Client: The target is a putative DNA/RNA nuclease from Mycoplasmopsis cynos.

Target sequence: MRKSFKTFLNFIYITIFSILATSCHLSNQKTIVVFVKKVIDGDTIQIINENNELEIIRLYGIDTPETLKLRVNEDMIAKYENFYAQLAKKYLKEQIESSKNKIKISRITKDKFHRTVALIFKNNESLNLLMVEKGYARVAFIQAQNPKKPFYTSTNEQYEFYKELINIELKAKEIQKGIWTHKEADVFFKQL

Starting minibinder: SMTPRERIRARIEELRGELARLQEELQEAEEADGDDSEEIQSAINARINIVLAAIFFLKELLQ

Predicted starting complex, target first:
Amino acid sequence: MRKSFKTFLNFIYITIFSILATSCHLSNQKTIVVFVKKVIDGDTIQIINENNELEIIRLYGIDTPETLKLRVNEDMIAKYENFYAQLAKKYLKEQIESSKNKIKISRITKDKFHRTVALIFKNNESLNLLMVEKGYARVAFIQAQNPKKPFYTSTNEQYEFYKELINIELKAKEIQKGIWTHKEADVFFKQL
Amino acid sequence: SMTPRERIRARIEELRGELARLQEELQEAEEADGDDSEEIQSAINARINIVLAAIFFLKELLQ
């Protein structure tokens, strides 16, 4: 009887340890600390990576308005586009500076321009989600409907993140946060 | 003598010229990357947004 109980407790410990080890593996997967050299715009940063090389990071699943580029006239931007683009850039820069330009990243994929698409974090808070929550970004370049189309959420992590993004965007729209005080076409020249 | 609509179009072209100058100033401030670069860029960008607002307003008057 005592041997049977001790064997049962050992089985429970092994099972619990396996569950905890799996959870630690998932929480630890591919998240690294990097230094941000420059915030390029509200959805794009330049980092110094783990190999001491410059790397361009595109924030996964979001899109911010575009800043007015040199030699682009007003016919190629939306009415409020440059204004909200600069607010998004400033906000992201402020968030990153508040952690002394040190952030955690989790790489997702490469885009067709060979930029790294990633989740980025300040103190375990997703900056990707924060940009959408505050009304600086729309959800874009992520979808869960058709696995044969671009930006499909092919892992459970990607799918769960997509659901979070959609829910947070809906709430931002409902309260007309930031960019959602305007028609989308008045903030974004490019339509999705 | 210019018509009111011709005066509006002429003003839009003047503002496009100013916009182009401000875009060059913003580019130079970005490349300088000094300690006060953020404040300089913010000031230039505020001027850009004022000029853009004026251009969009004048274009609406022509519709």

Consultant: Every structure and every effect on binding here is computed rather than measured.

Client: The first variant is A53I/F56H. Binder A53 has no steady contact, while F56 rests against target E74 and K79. Do these swaps enhance binding?

Consultant: Yes, predicted binding is enhanced, and this becomes the working design. I53 meets target K79 and Y80. H56 hydrogen-bonds to the backbone of target E74 and I77 and lies against A78 and K79. Added nonpolar contact and a polar ring probably both suit this loop, though their contributions can't be separated.

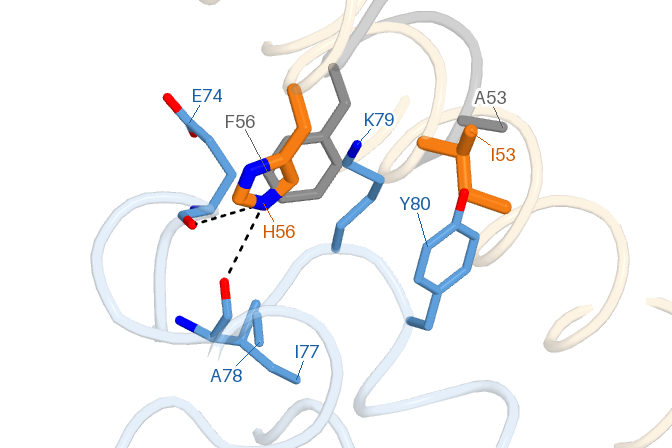
A53I/F56H by target E74 and I77 to Y80, with old side chains gray, new ones orange and target residues blue. Each close-up shows one of several predicted models, with close polar atoms joined by dashes; the text goes by what most predictions agree on, which may be fewer bonds.

Client: In the binder's second helix, N45 hydrogen-bonds to target N82 and Q86, and K59 forms salt bridges with target E74 and D75. Is N45Q/K59R deleterious?

Consultant: Yes, it is predicted to be deleterious. Q45 keeps the hydrogen bond to N82 but loses the one to Q86, and R59 touches D75 without a salt bridge. The larger side chains may place their polar groups less well.

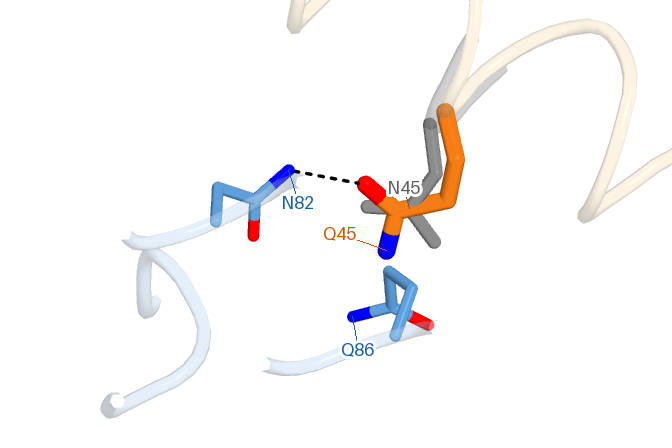
N45Q beside target N82 and Q86.

Client: Suppose N45Y alone replaces that asparagine and its bonds to target N82 and Q86. Would it be worth keeping?

Consultant: No, modelled binding declines sharply. Y45 still leans on Q86, but both hydrogen bonds vanish. This target helix seems to suit a short amide better than a bulky ring.

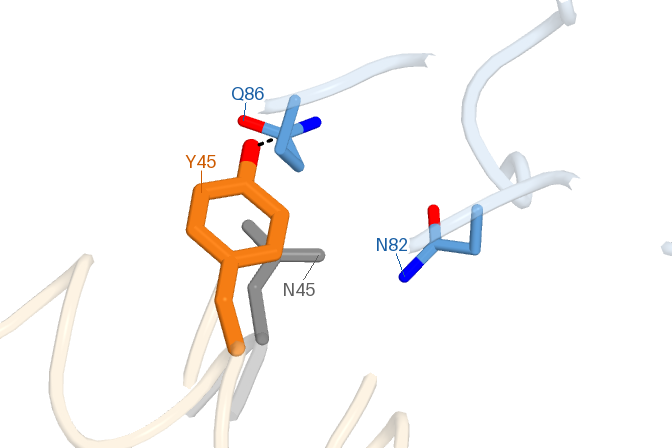
N45Y beside target N82 and Q86.

Client: Binder R16, in the first helix, forms a salt bridge with target E74, and I53 touches target K79 and Y80. Is binding preserved in R16H/I53M?

Consultant: No, the prediction is greatly reduced binding. H16 trades the salt bridge for a hydrogen bond, and M53 touches only Y80. Either the lost charge or the loss of isoleucine's branched shape could be responsible.

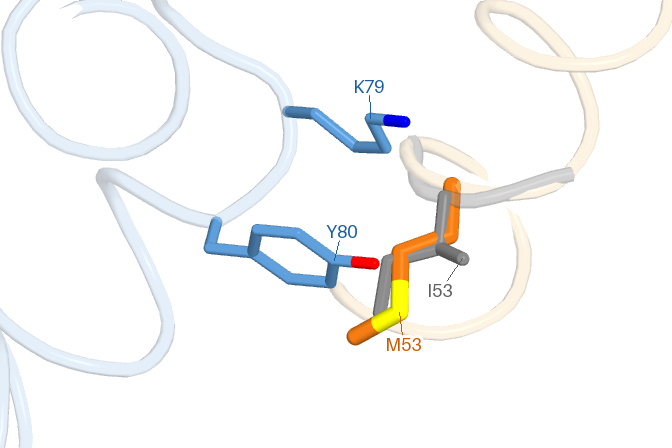
I53M with target K79 and Y80.

Client: I53D/I55G replaces that same isoleucine, along with binder I55, which sits against target E74. Does it bind more tightly than the working design?

Consultant: No, it is expected to bind far less tightly. No reliable bound arrangement emerges, so there are no new contacts to describe. Plausibly, aspartate puts a charge where nonpolar contact is needed, while glycine removes a side chain and loosens the helix.

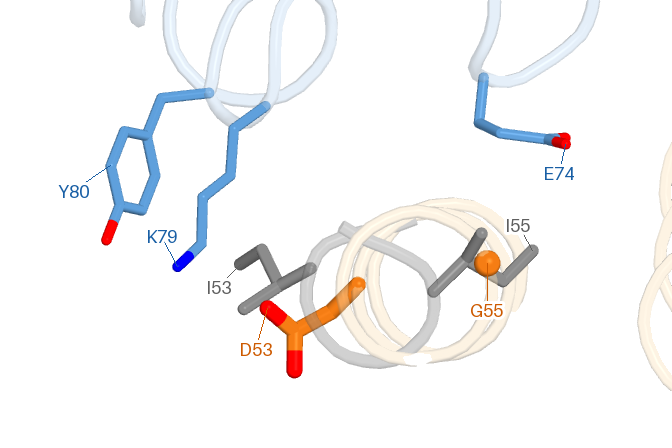
The I53D/I55G positions with target E74, K79 and Y80.

Client: Binder F57 has no lasting contact with the target. Is binding enhanced by F57S?

Consultant: Yes, computed binding is enhanced, and the swap joins the working design. S57 hydrogen-bonds to target K79. A small hydroxyl apparently offers that lysine a partner where the phenyl ring offered little.

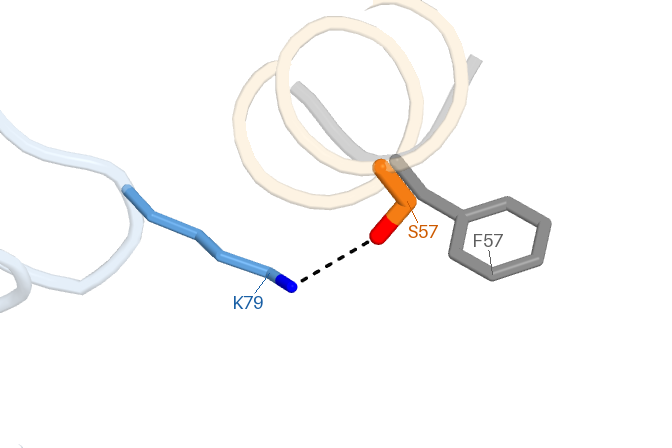
F57S next to target K79.

Client: In the binder's first helix, L19 touches target L68, and E24 has no steady partner. Is L19F/E24D deleterious?

Consultant: No, it is predicted to be advantageous, so both swaps carry forward. F19 spreads across target L68, V72, N73 and E74, and D24 forms a salt bridge with target R71. Binder Q23 shifts from L68 to R71, while binder I48 picks up L68. Broader coverage of the loop and the new charge pair could each help.

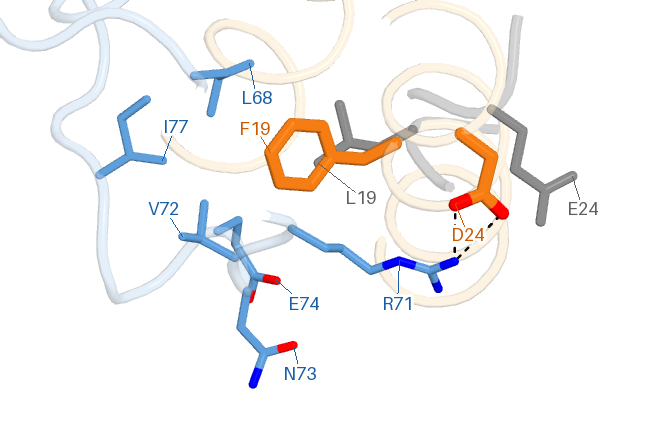
L19F/E24D with target L68, R71, V72, N73 and E74.

Client: Binder H56 hydrogen-bonds to the backbone of target E74 and I77. If H56D were adopted, would it be worth keeping?

Consultant: No, predicted binding falls steeply. D56 gains a salt bridge with target K79 but loses both backbone bonds and the contact with A78. Binder I53 and S57 also let go of K79. A charge pair seems a poor substitute for histidine's fit against the loop.

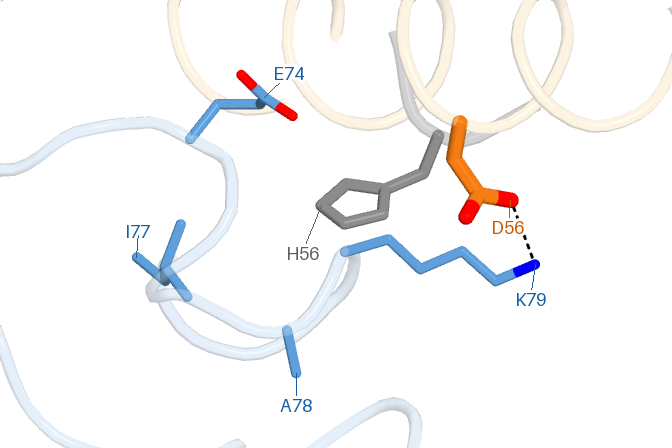
H56D among target E74, I77, A78 and K79.

Client: Binder L52 nestles against target E74 and I77, and K59 pairs with the charge of E74. Is binding preserved in L52D/K59Y?

Consultant: No, modelled binding is much reduced, and the binder has no dependable placement. Adding an acid while removing a lysine near E74 may create repulsion, but there are no contacts to confirm it.

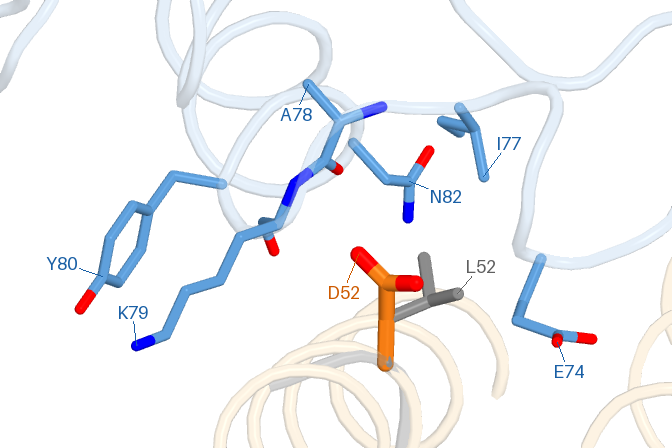
L52D, with the variant laid onto the working design's pose, near target E74, I77 and K79.

Client: Binder Q23 touches target R71 and hydrogen-bonds to the V72 backbone. Binder N45 bonds to target N82 and touches Q86. Does Q23N/N45E bind more tightly than the working design?

Consultant: No, far less tightly, according to the prediction. N23 only grazes target L68 and V72, and binder D24 loses its salt bridge, while E45 keeps the asparagine's contacts. N23 may be too short, although the added length and charge at 45 could also cost something.

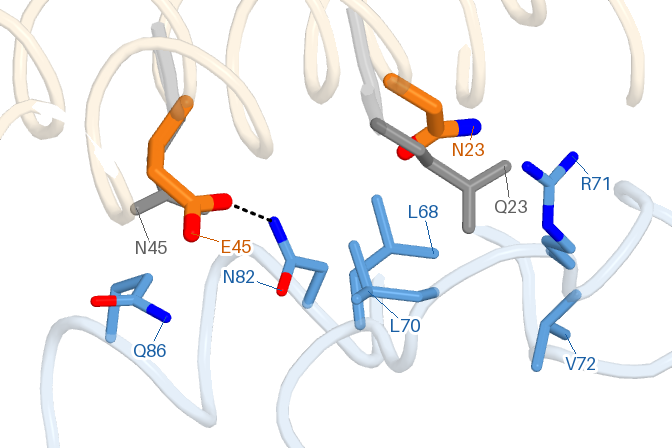
Q23N/N45E with target L68, R71, V72, N82 and Q86.

Client: Binder E38 forms a salt bridge with target K93. Binder N49 hydrogen-bonds to target N82 and the backbone of F83, and also rests on F83. Does E38G/N49F enhance binding?

Consultant: No, expected binding is greatly diminished. G38 makes no steady contact, and F49 meets target Y80 and F83 without the hydrogen bonds. Binder H56 loses its backbone bonds too. The ring may push the helix out of position, though the missing salt bridge is another candidate.

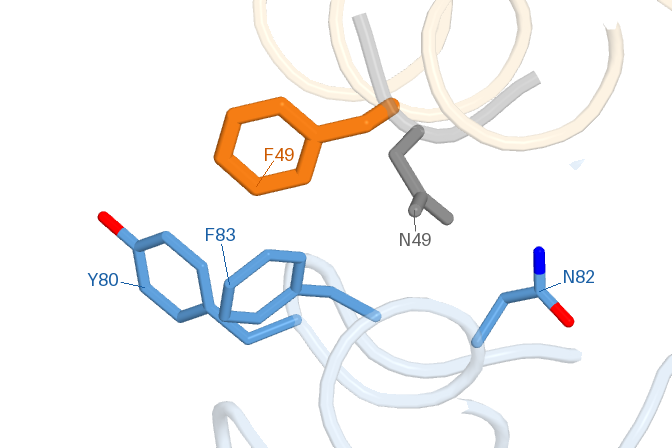
N49F beside target Y80, N82 and F83.

Client: Q23M/N49Q replaces the binder amides that bond to the backbone of target V72 and F83. Is it deleterious?

Consultant: Yes, severely so in the prediction. M23 touches target L68 and Q49 touches F83, but neither keeps its hydrogen bonding. Binder F19 slides from target L68, V72 and N73 toward I77. New contacts, including a salt bridge from binder R16 to target D75, apparently can't replace well-placed amides.

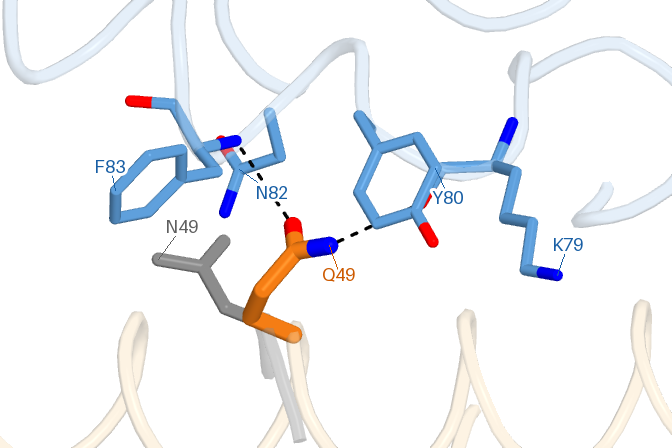
N49Q with target K79, Y80, N82 and F83.

Client: What about L52D alone, replacing the leucine against target E74 and I77? Would that be worth keeping?

Consultant: No, computed binding declines heavily. D52 only brushes target E74, I77, A78 and K79, and binder F19 loses V72 and N73. This swap is thus damaging without K59Y, probably because a short acid can't supply leucine's nonpolar surface and sits near the acidic E74.

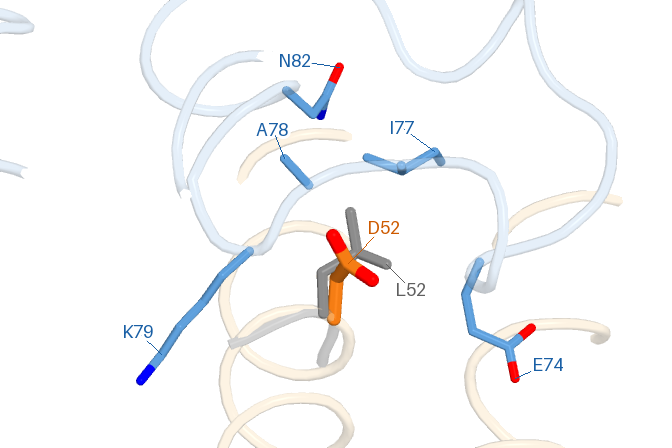
L52D near target E74, I77, A78 and K79.

Client: Binder R16 has its salt bridge with target E74, while E30 scarcely reaches target L68. Is binding preserved in R16A/E30D?

Consultant: Yes, predicted binding is essentially preserved, and the working design stays as it is. A16 hardly meets E74, and D30 just skims target K38. Binder L52 and H56 also lose contacts with E74, so the contacts don't readily explain this tolerance. It suggests the R16 salt bridge is dispensable, which casts more suspicion on I53M in the earlier pair.

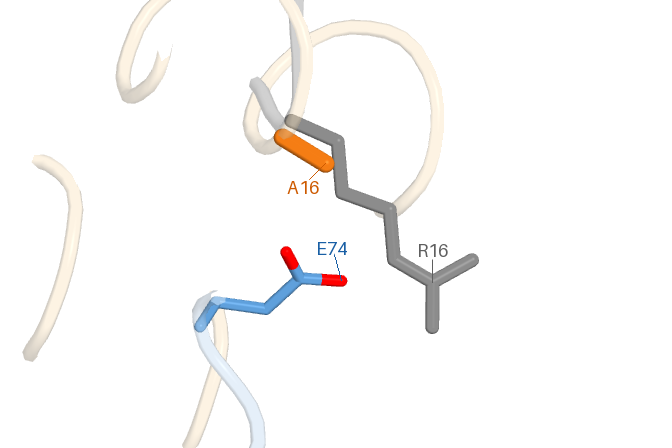
R16A next to target E74.

Client: Binder E38 pairs with target K93, and N45 bonds to target N82. Does E38Y/N45M bind more tightly than the working design?

Consultant: No, it is modelled to bind less tightly. Y38 makes only glancing contact with K93, and M45 rests on target Q86 without bonding to N82. Either lost polar interaction could account for the decline.

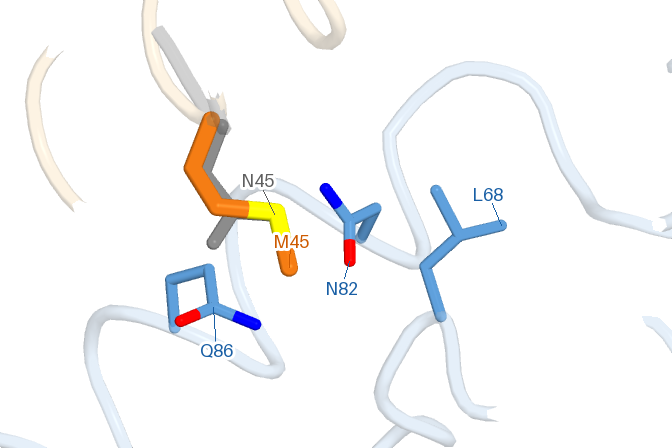
N45M with target L68, N82 and Q86.

Client: Is binding enhanced by R16K, which replaces the arginine paired with target E74?

Consultant: No, predicted binding is essentially unaltered, so R16 stays. K16 keeps both the contact and the salt bridge with E74, consistent with a conservative swap at a tolerant position.

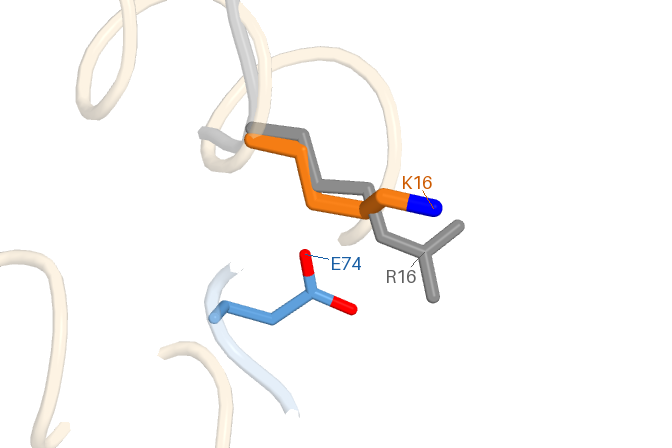
R16K next to target E74.

Client: Binder A20 lies just within reach of target R71. Is A20Q deleterious?

Consultant: No, it is computed to be neutral, and it isn't adopted. Q20 lies along target R71 and hydrogen-bonds to it and to the V72 backbone. Those gains may be offset by the cost of fixing a flexible side chain and stripping away its water.

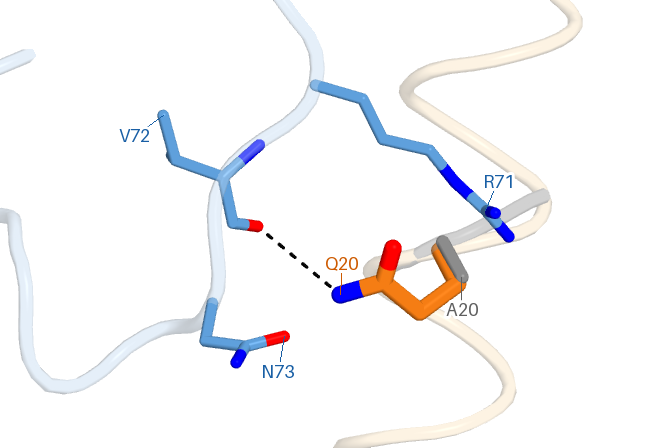
A20Q beside target R71, V72 and N73.

Client: Which design is best overall?

Consultant: The one carrying L19F/E24D/A53I/F56H/F57S. It is predicted to bind far better than the start, with a confidently modelled interface.

Final sequence: SMTPRERIRARIEELRGEFARLQDELQEAEEADGDDSEEIQSAINARINIVLIAIHSLKELLQ

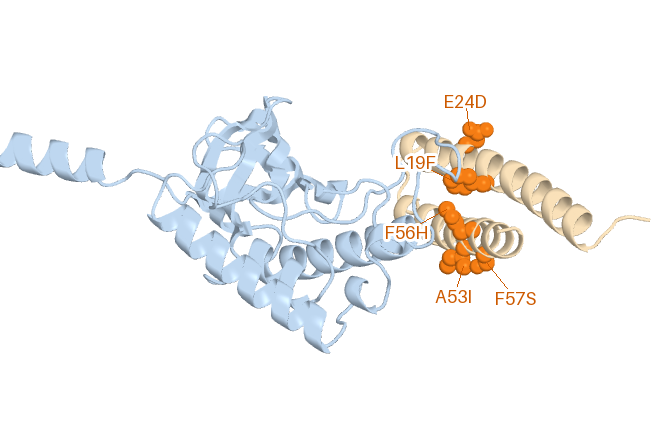
The final complex, with the target pale blue, the binder pale orange and side chains that differ from the start as orange spheres.

Client: What does this target want from a binder?

Consultant: The predictions favor close coverage of the target loop from L68 to Y80. On the binder's first helix, that means an aromatic ring at 19, a glutamine at 23 reaching the loop's backbone, and an aspartate at 24 facing target R71. On the second, they favor nonpolar L52, I53 and I55, a histidine at 56 for backbone hydrogen bonds, and a small hydroxyl at 57 for target K79.

Against the target helix bearing N82, F83 and Q86, they favor short amides at binder positions 45 and 49. Binder E38, K59 and E60 supply opposite charges for target K93, E74 and K79, respectively, while binder positions 16 and 20 appear more forgiving.

The clearest evidence comes from single swaps at 45, 52, 56 and 57, since most other preferences rest on paired swaps or contacts alone. The predictions disfavor aspartate at 52 or 56 and tyrosine at 45, and, less certainly, larger residues at 49 or replacing the isoleucines at 53 and 55. They also give little reason to add a salt bridge or hydrogen bond at the expense of the existing fit to the target's backbone.